Side-chain substitutions in a minibinder against a HAD-superfamily hydrolase

A histidine, the first of an adjacent pair on a helix, lies in the site studied here, a mostly helical surface that mixes hydrophobic patches with several glutamates. The target was a HAD-superfamily subfamily IB hydrolase (TIGR01490) from Aeromonadales, or possibly one domain of it, and the binder was a 64-residue miniprotein that faced it mainly with beta strands. Every structure and every effect on binding described here was computed, and none was measured.

Target sequence: MSLAFFDMDGTLVGGDTNNITLHHFVKLGIAPSDMLVKLSECEQKFFEGALDINDFVRFAVTPLVKLSKDEQYKVLHETVRDLIIPLIKPGAKRALDFHKKRGDRVFIVTSTCDYIVEHVASLLGISDFIAAPMEKVEGRLTGKQCGIVPYQGDKVKRINEIINKEGLSLEDSYAYGDTINDLPMLMMCSHRFAVDPNEKLLNHPDIKSLEIVDWTK

Starting binder sequence: GLEKIFERRTDDFTLTIERSRTPRSVTFVISLTLSDGDFYVLVIRFYRDKNGRIRVLRRFYRFR

Computed backbone of the complex, before any changes:
């Protein structure tokens, strides 16, 4: 029985859930279209290494803050069910089945906001996730971040906190990621998978210690 | 500011193009809604990087 850690966007999901949800919120009329311009600015900053991930998660939640608790839940559940779940990669399904049959403990580990990830995890039958922690008061999103976003090296920090708290072992552990941003998580585990890796990861020196897989089929 | 610079509505579709400009960038949001409810968005951002080169970011989404 081992631990398995999955990045979400580009690994489990064949797309970027932040982009998918914000565009859908614009279609629904709960987000103004100028947020798509701001999103493109964030993407530019990310490419330039200048994105403040904390500013991003606080920006991304803003369309939901005015909605009631029940409206927040409904719109998020339906968005994930209808737009994100259909993008789960075929290879991701096989890997999740492999770990289920072994009785392994599976975590989604992602910089994406926990209010999206909880619906993905629920609909996939995954019990654990490490995601960007967003505050809820009486079950309603407030728009505030309430902890460390699991991003790059902070993925390892958040994983280690759970491992130490629960007395878990990384022996015979598995990790799955698609970019160099996942390398810290990949390198902490025994079995390391580069899933449909981008050009930067393919050209990275550490690629030779990873098993490359095609999950699009 | 996001400014609508083009819109065409027919029985078959609605197409809009919106633009946002800064001294160093221009971003277009192109939206297409078909009569069957399919919805497409293309965001294209042109910007000048810190070395003065023109770069392009593109993001395309389809909603079924």
């Amino acid at each position: 029985m081992s631990l398995a850690f999955f990045d979400m966007d580009g690994t489990l999901v064949g797309g970027d859930t932040n982009n998918i949800t914000l565009h859908h919120f614009v279609k629904l009329g709960i987000a103004p279209s100028d947020m798509l311009v701001k999103l493109s600015e964030c993407e530019q900053k990310f490419f330039e290494g200048a994105l403040d991930i904390n500013d991003f998660v606080r920006f991304a939640v803003t369309p939901l803050v005015k909605l009631s608790k029940d409206e927040q839940y409904k719109v998020l559940h339906e968005t994930v069910r209808d737009l994100i779940i259909p993008l789960i990669k075929p290879g991701a399904k096989r890997a999740l089945d492999f770990h289920k049959k072994r009785g392994d403990r599976v975590f989604i580990v992602t910089s994406t906001c926990d209010y999206i990830v909880e619906h993905v995890a629920s609909l996939l039958g995954i019990s654990d996730f490490i995601a960007a922690p967003m505050e809820k008061v009486e079950g309603r999103l407030t728009g505030k971040q309430c902890g460390i976003v699991p991003y790059q090296g902070d993925k390892v920090k958040r994983i280690n906190e759970i491992i130490n708290k629960e007395g878990l072992s990384l022996e015979d552990s598995y990790a799955y990621g698609d970019t160099i941003n996942d390398l810290p998580m990949l390198m902490m585990c025994s079995h390391r998978f580069a899933v449909d890796p981008n050009e930067k990861l393919l050209n990275h020196p550490d690629i030779k210690s990873l098993e490359i897989v095609d999950w699009t089929k | 500011g996001l400014e609508k610079i083009f819109e065409r509505r027919t029985d078959d579709f609605t197409l809009t193009i919106e633009r946002s400009r800064t001294p160093r960038s221009v971003t277009f949001v192109i939206s297409l809604t078909l009569s069957d409810g399919d919805f497409y968005v293309l965001v294209i951002r042109f910007y000048r990087d810190k070395n003065g080169r023109i770069r392009v970011l593109r993001r395309f989404y389809r909603f079924r």

All substitutions were made in the binder. Each variant was built on, and compared with, the best design up to that point, called the parent sequence.

With threonine in place of Tyr47 and lysine in place of Asp49, the binder was predicted to bind worse. Both positions lie on strand 4, where Tyr47 had rested against target Gln44 and Asp49 had only grazed target Glu48. The variant could not be placed reliably on the target. A lysine might have suited the nearby glutamate, but threonine has far less reach than tyrosine, and the two effects could not be separated.

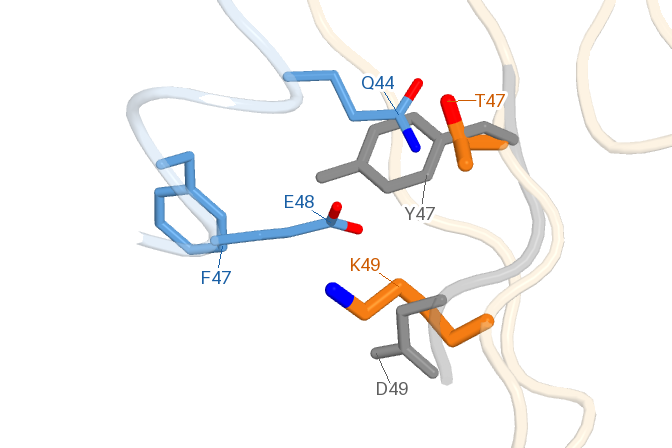
Thr47 and Lys49, overlaid on the parent's pose, near target Gln44, Phe47 and Glu48, with old side chains gray, new ones orange and target residues blue. The close-ups each come from a single predicted structure, whose polar contacts are dashed; a bond that most other predictions lack is treated as absent in the text.

Alanine in place of Val43, together with lysine in place of Arg59, gave a poorer predicted binder. Val43 on strand 4 had lightly brushed target His23, Leu36 and Ser40, while Arg59 on strand 5 had formed a salt bridge with target Glu43. No dependable binding mode emerged. Lysine keeps the charge but lacks arginine's broad guanidinium group, and alanine removes hydrophobic bulk, so either could have contributed.

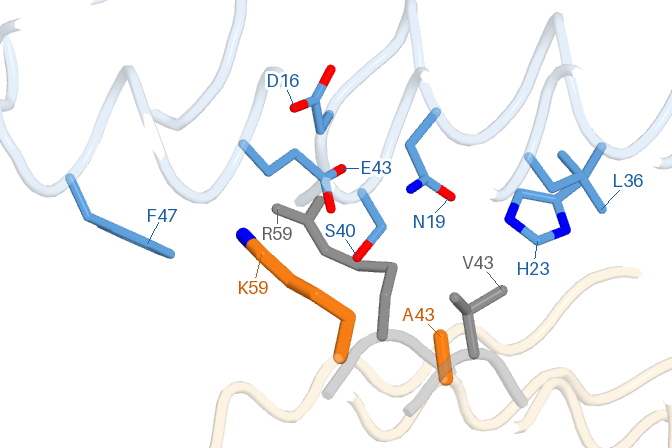
Lysine for Arg59 and alanine for Val43, near target His23, Leu36, Ser40 and Glu43.

The modelled interface deteriorated with alanine in place of Arg45 and glutamate in place of Arg59. Arg45, on strand 4, had lain against target Ser40 and Glu41 and hydrogen-bonded to Gln44. The variant's position was uncertain, plausibly because it removed two positive charges from beside an acidic helix and put a negative one where the salt bridge to target Glu43 had been.

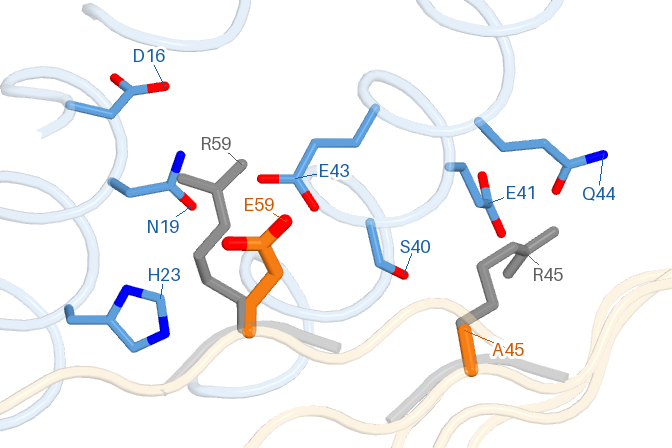
Glutamate for Arg59 and alanine for Arg45, overlaid on the parent's pose, near target Glu41, Glu43 and Gln44.

Phenylalanine in place of Leu57 and histidine in place of Tyr61 were together expected to hurt binding. On strand 5, Leu57 had contacted target Glu43 and Gln44, and Tyr61 had contacted target Asn19 and His23. With no trustworthy arrangement to inspect, crowding at position 57 and reduced ring surface at position 61 both remained possible explanations.

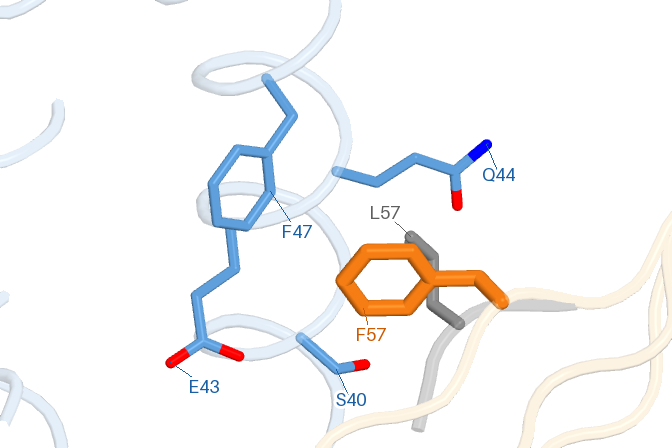
Phenylalanine for Leu57, near target Glu43, Gln44 and Phe47.

A variant carrying glutamate in place of Arg45 and isoleucine in place of Phe63 was predicted to bind worse. Phe63, on strand 5, had nestled against target His23, His24 and Leu83, a patch that isoleucine would probably cover less fully than a flat ring. Glutamate at position 45 risked repulsion from target Glu41. The complex was too uncertain to test either idea.

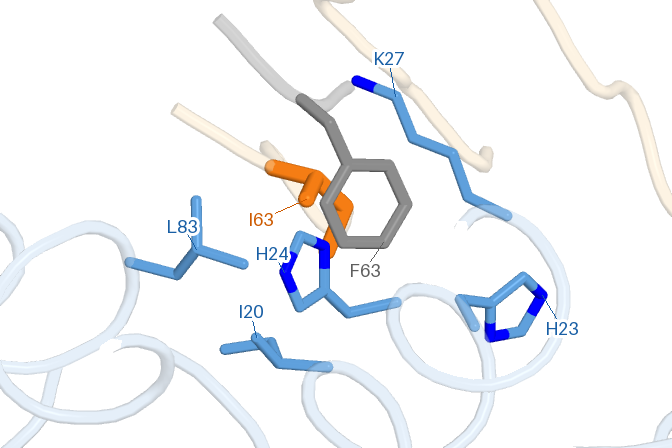
Isoleucine for Phe63, near target His23, His24 and Leu83.

Lysine in place of Arg45, with no other substitution, also made a poorer predicted binder. The parent's contacts with target Ser40, Glu41 and Gln44 gave way to an ill-defined binding mode. Since the charge was preserved, the result suggested that arginine's length and flat, hydrogen-bonding tip mattered here.

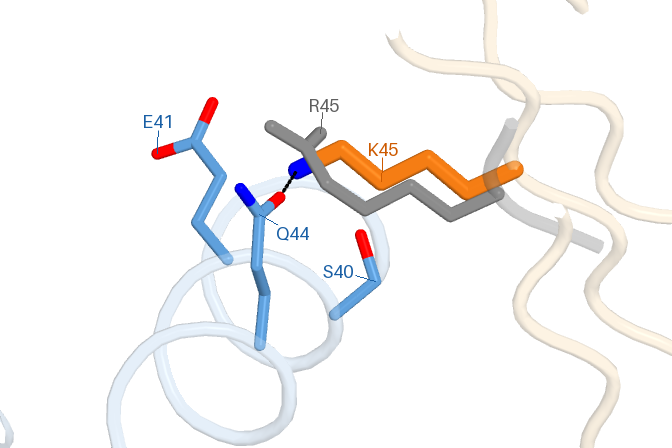
Lysine for Arg45, near target Ser40, Glu41 and Gln44.

When leucine in place of Val43 was combined with alanine in place of Leu57, the modelled interface deteriorated. The first substitution added bulk near target His23 and Leu36, and the second removed most of the side chain that had met target Glu43 and Gln44. The binder found no well-defined position, and neither substitution could be singled out.

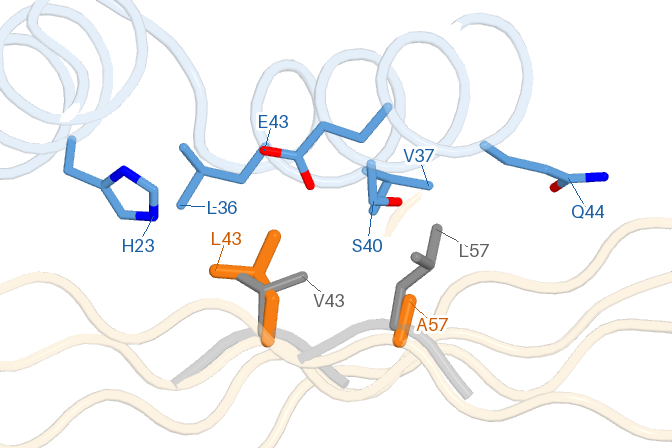
Leucine for Val43 and alanine for Leu57, overlaid on the parent's pose, near target His23, Leu36, Glu43 and Gln44.

Proline in place of Tyr47, paired with methionine in place of Leu57, was expected to hurt binding. Both original residues had touched target Gln44, and the variant yielded no reliable complex. Proline lacks the backbone NH used in strand pairing and may have distorted the sheet, though the more flexible methionine could also have played a part. The starting design remained the parent sequence.

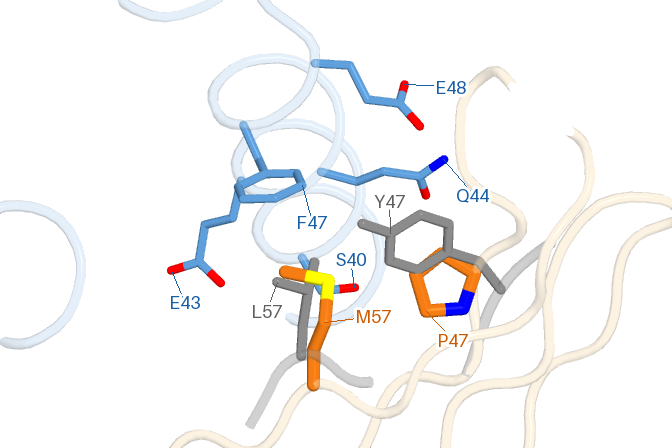
Methionine for Leu57 and proline for Tyr47, overlaid on the parent's pose, near target Glu43, Gln44 and Phe47.

With tyrosine in place of Phe13 and isoleucine in place of Leu57, the binder was predicted to bind better. Position 13, on strand 2, made no lasting contact with the target in either form. Ile57 kept leucine's contacts with target Glu43 and Gln44 and also reached target Phe47. That hydrophobic contact, along with isoleucine's preference for strands, offered a plausible explanation, although an indirect effect of Tyr13 was not excluded. This variant became the parent sequence.

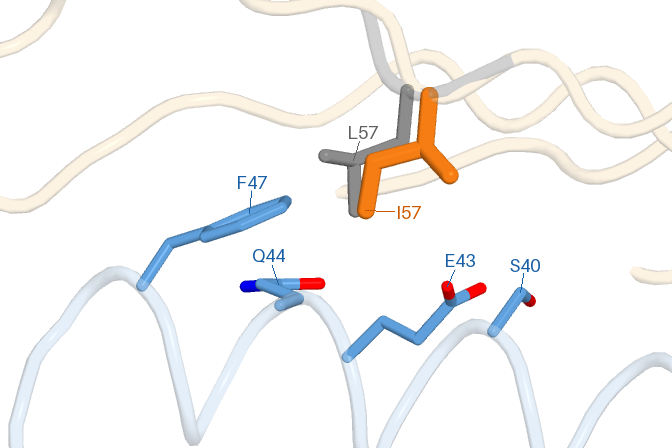
Isoleucine for Leu57, near target Glu43, Gln44 and Phe47.

Asparagine in place of Ser20 and tyrosine in place of Arg45 produced a much poorer predicted binder. Ser20, on strand 2, had sat against target Val37, and Arg45 had supplied a hydrogen bond to target Gln44 and a positive charge beside Glu41. The variant could not be positioned with confidence, and this pair alone did not reveal which substitution was responsible.

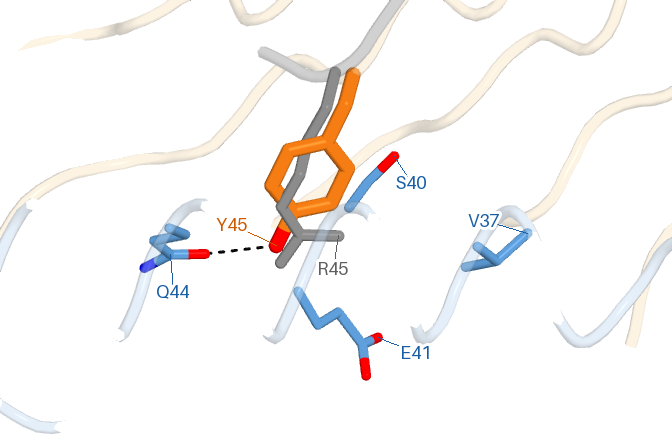
Tyrosine for Arg45, near target Val37, Ser40, Glu41 and Gln44.

The modelled interface deteriorated sharply with serine in place of Val41 and tyrosine in place of Arg45. Val41, on strand 4, had leaned on target His23, but what serine did there was hidden by an uncertain binding mode. The tyrosine shared with the preceding variant pointed tentatively to position 45.

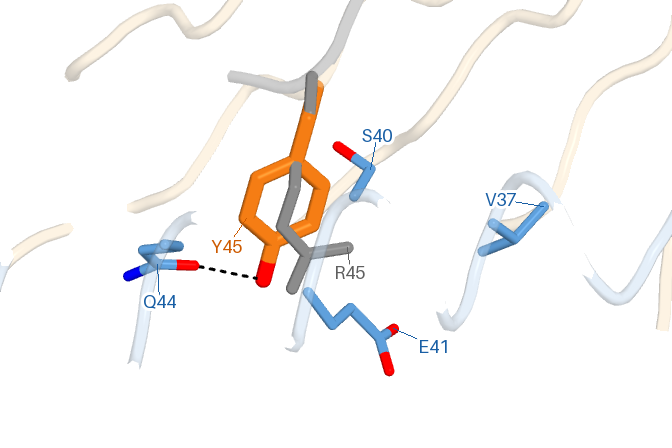
Tyrosine for Arg45, with target Ser40, Glu41 and Gln44 alongside.

Aspartate in place of Tyr47, along with arginine in place of Lys50, was predicted to bind far worse. Lys50, in a loop, had only skimmed target Glu48, and arginine retained its charge. Aspartate removed the ring that had met target Gln44 and added negative charge near an acidic helix. It seemed the likelier cause, but no credible complex was available to confirm this.

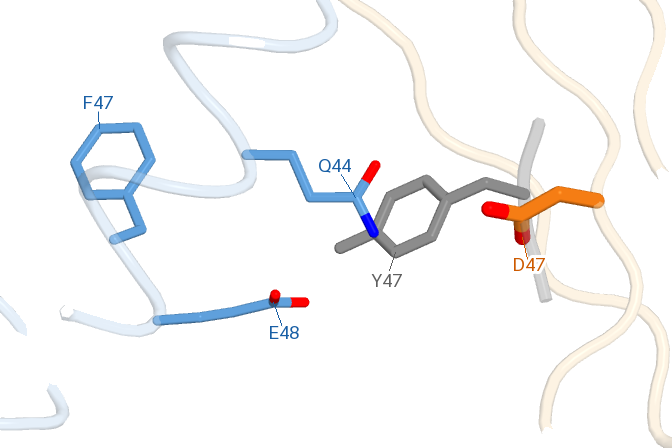
Aspartate for Tyr47, near target Gln44, Phe47 and Glu48.

Phenylalanine in place of both Leu2 and Tyr47 was expected to hurt binding greatly. Leu2, in the N-terminal loop, had fitted against target Ser33, Asp34 and Val37, while Tyr47 had met target Gln44. The variant had no settled placement. A ring may have been too bulky at position 2, or the tyrosine hydroxyl may have mattered, though the parent showed no hydrogen bond from it to the target.

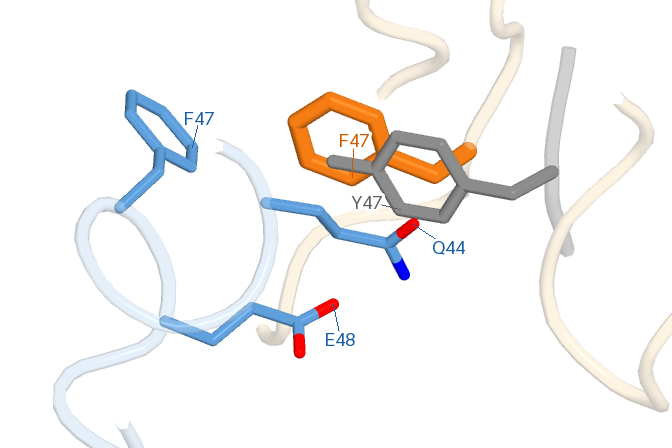
Phenylalanine for binder Tyr47, near target Gln44, Phe47 and Glu48.

On its own, tyrosine in place of Arg45 gave a far poorer predicted binder. The contacts with target Ser40, Glu41 and Gln44 were replaced by no dependable arrangement, presumably because a rigid, neutral ring could not reproduce arginine's reach and hydrogen bonding. This substitution was thus enough to account for both earlier losses that included it, leaving its partners' effects open.

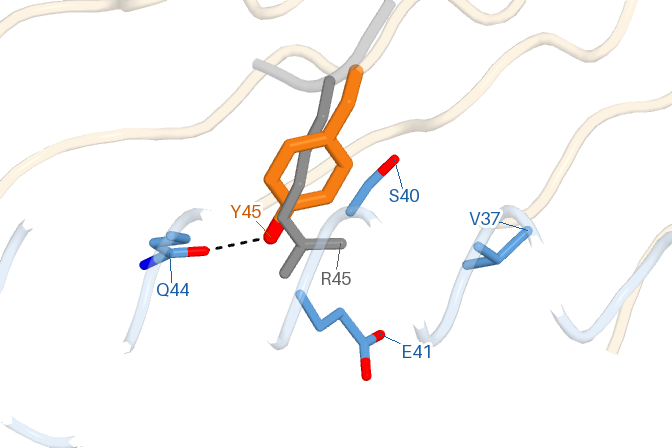
Tyrosine for Arg45 as a single substitution, near target Ser40, Glu41 and Gln44.

The modelled interface improved greatly with asparagine in place of Ser20 and histidine in place of Ser31. Asn20 lay against target Val37, as serine had. On strand 3, Ser31 had made no consistent contact, whereas His31 just reached target Val26 and Ser33. These small differences did not explain so large a gain, and neither substitution could be credited alone. Both were carried into the new parent sequence.

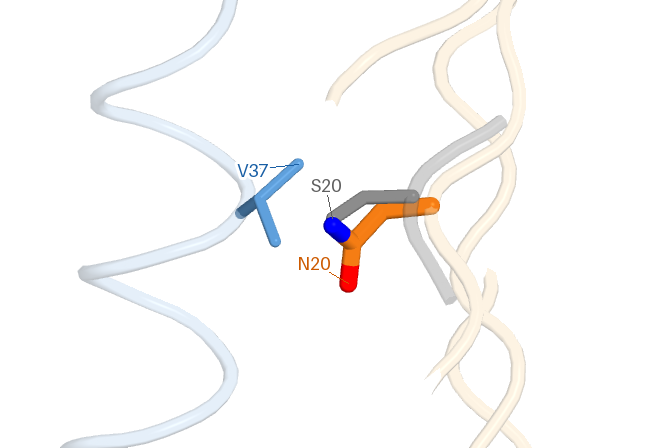
Asparagine for Ser20, beside target Val37.

With threonine in place of Val41 and arginine in place of Tyr61, the binder was predicted to bind much worse. Val41 had touched target His23, and Tyr61 in this parent had covered target Asn19, Ile20 and His23. The variant's placement was unreliable. Exchanging that ring for a flexible, charged chain was the more drastic change, but threonine's share was unknown.

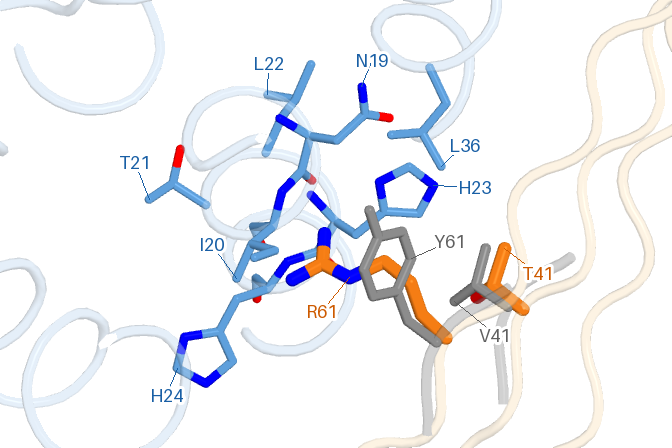
Arginine for Tyr61 and threonine for Val41, overlaid on the parent's pose, near target Asn19, Ile20 and His23.

Serine in place of Val41, this time alone, made a far better predicted binder. Valine had offered target His23 only nonpolar contact, whereas serine stayed against it and added a hydrogen bond. A small hydroxyl apparently suited the imidazole ring. The earlier loss with Ser41, on a different parent, had probably reflected the accompanying Tyr45. This variant became the parent sequence.

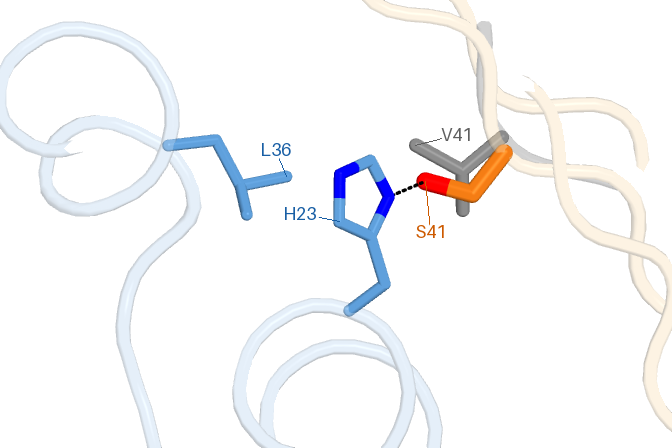
Serine for Val41, near target His23 and Leu36.

Histidine in place of Phe39 caused the modelled interface to deteriorate markedly. Both side chains, on strand 4, lay against target Lys27, so the contacts did not explain the loss. The smaller, more polar imidazole may have been a weaker partner for lysine's aliphatic chain and positive charge. The substitution was not kept.

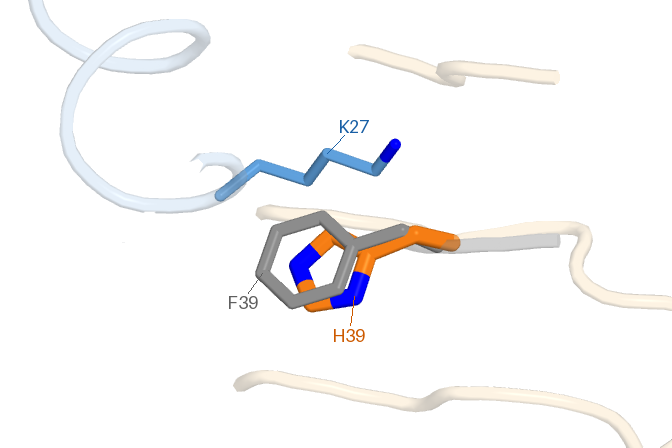
Histidine for Phe39, beside target Lys27.

The best design overall carried Tyr13, Asn20, His31, Ser41 and Ile57. It was predicted to bind far better than the starting design, with a confidently modelled interface.

Final binder sequence: GLEKIFERRTDDYTLTIERNRTPRSVTFVIHLTLSDGDFYSLVIRFYRDKNGRIRVIRRFYRFR

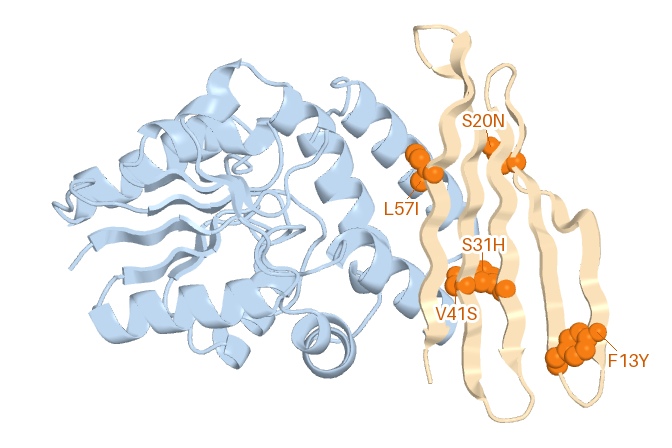
The final complex, with the target pale blue, the binder pale orange and side chains that differ from the start as orange spheres.

The predictions favored a binder that surrounded target His23, with a small hydroxyl at binder position 41 supported by Val43, Tyr61 and Phe63. Phe63 also reached target His24, Lys27 and Leu83, and Lys27 was better served by phenylalanine than by histidine at position 39. Along the target's acidic helix, they favored arginine at position 45 to bond with Gln44, arginine at 59 to pair with Glu43, tyrosine at 47 against Gln44 and isoleucine at 57 to reach Phe47. Binder Leu2, Glu18, Asn20, Thr27 and Val29 covered the target stretch from Ser33 to Val37, with Asn20 and His31 favored as a pair.

Single substitutions gave the firmest guidance: the predictions supported Ser41 and argued against lysine or tyrosine at position 45 and histidine at 39. Less certainly, because the evidence came from paired substitutions, they disfavored acidic residues facing the target's glutamates, proline within strand 4, and replacement of Tyr47, Arg59, Tyr61 or Phe63.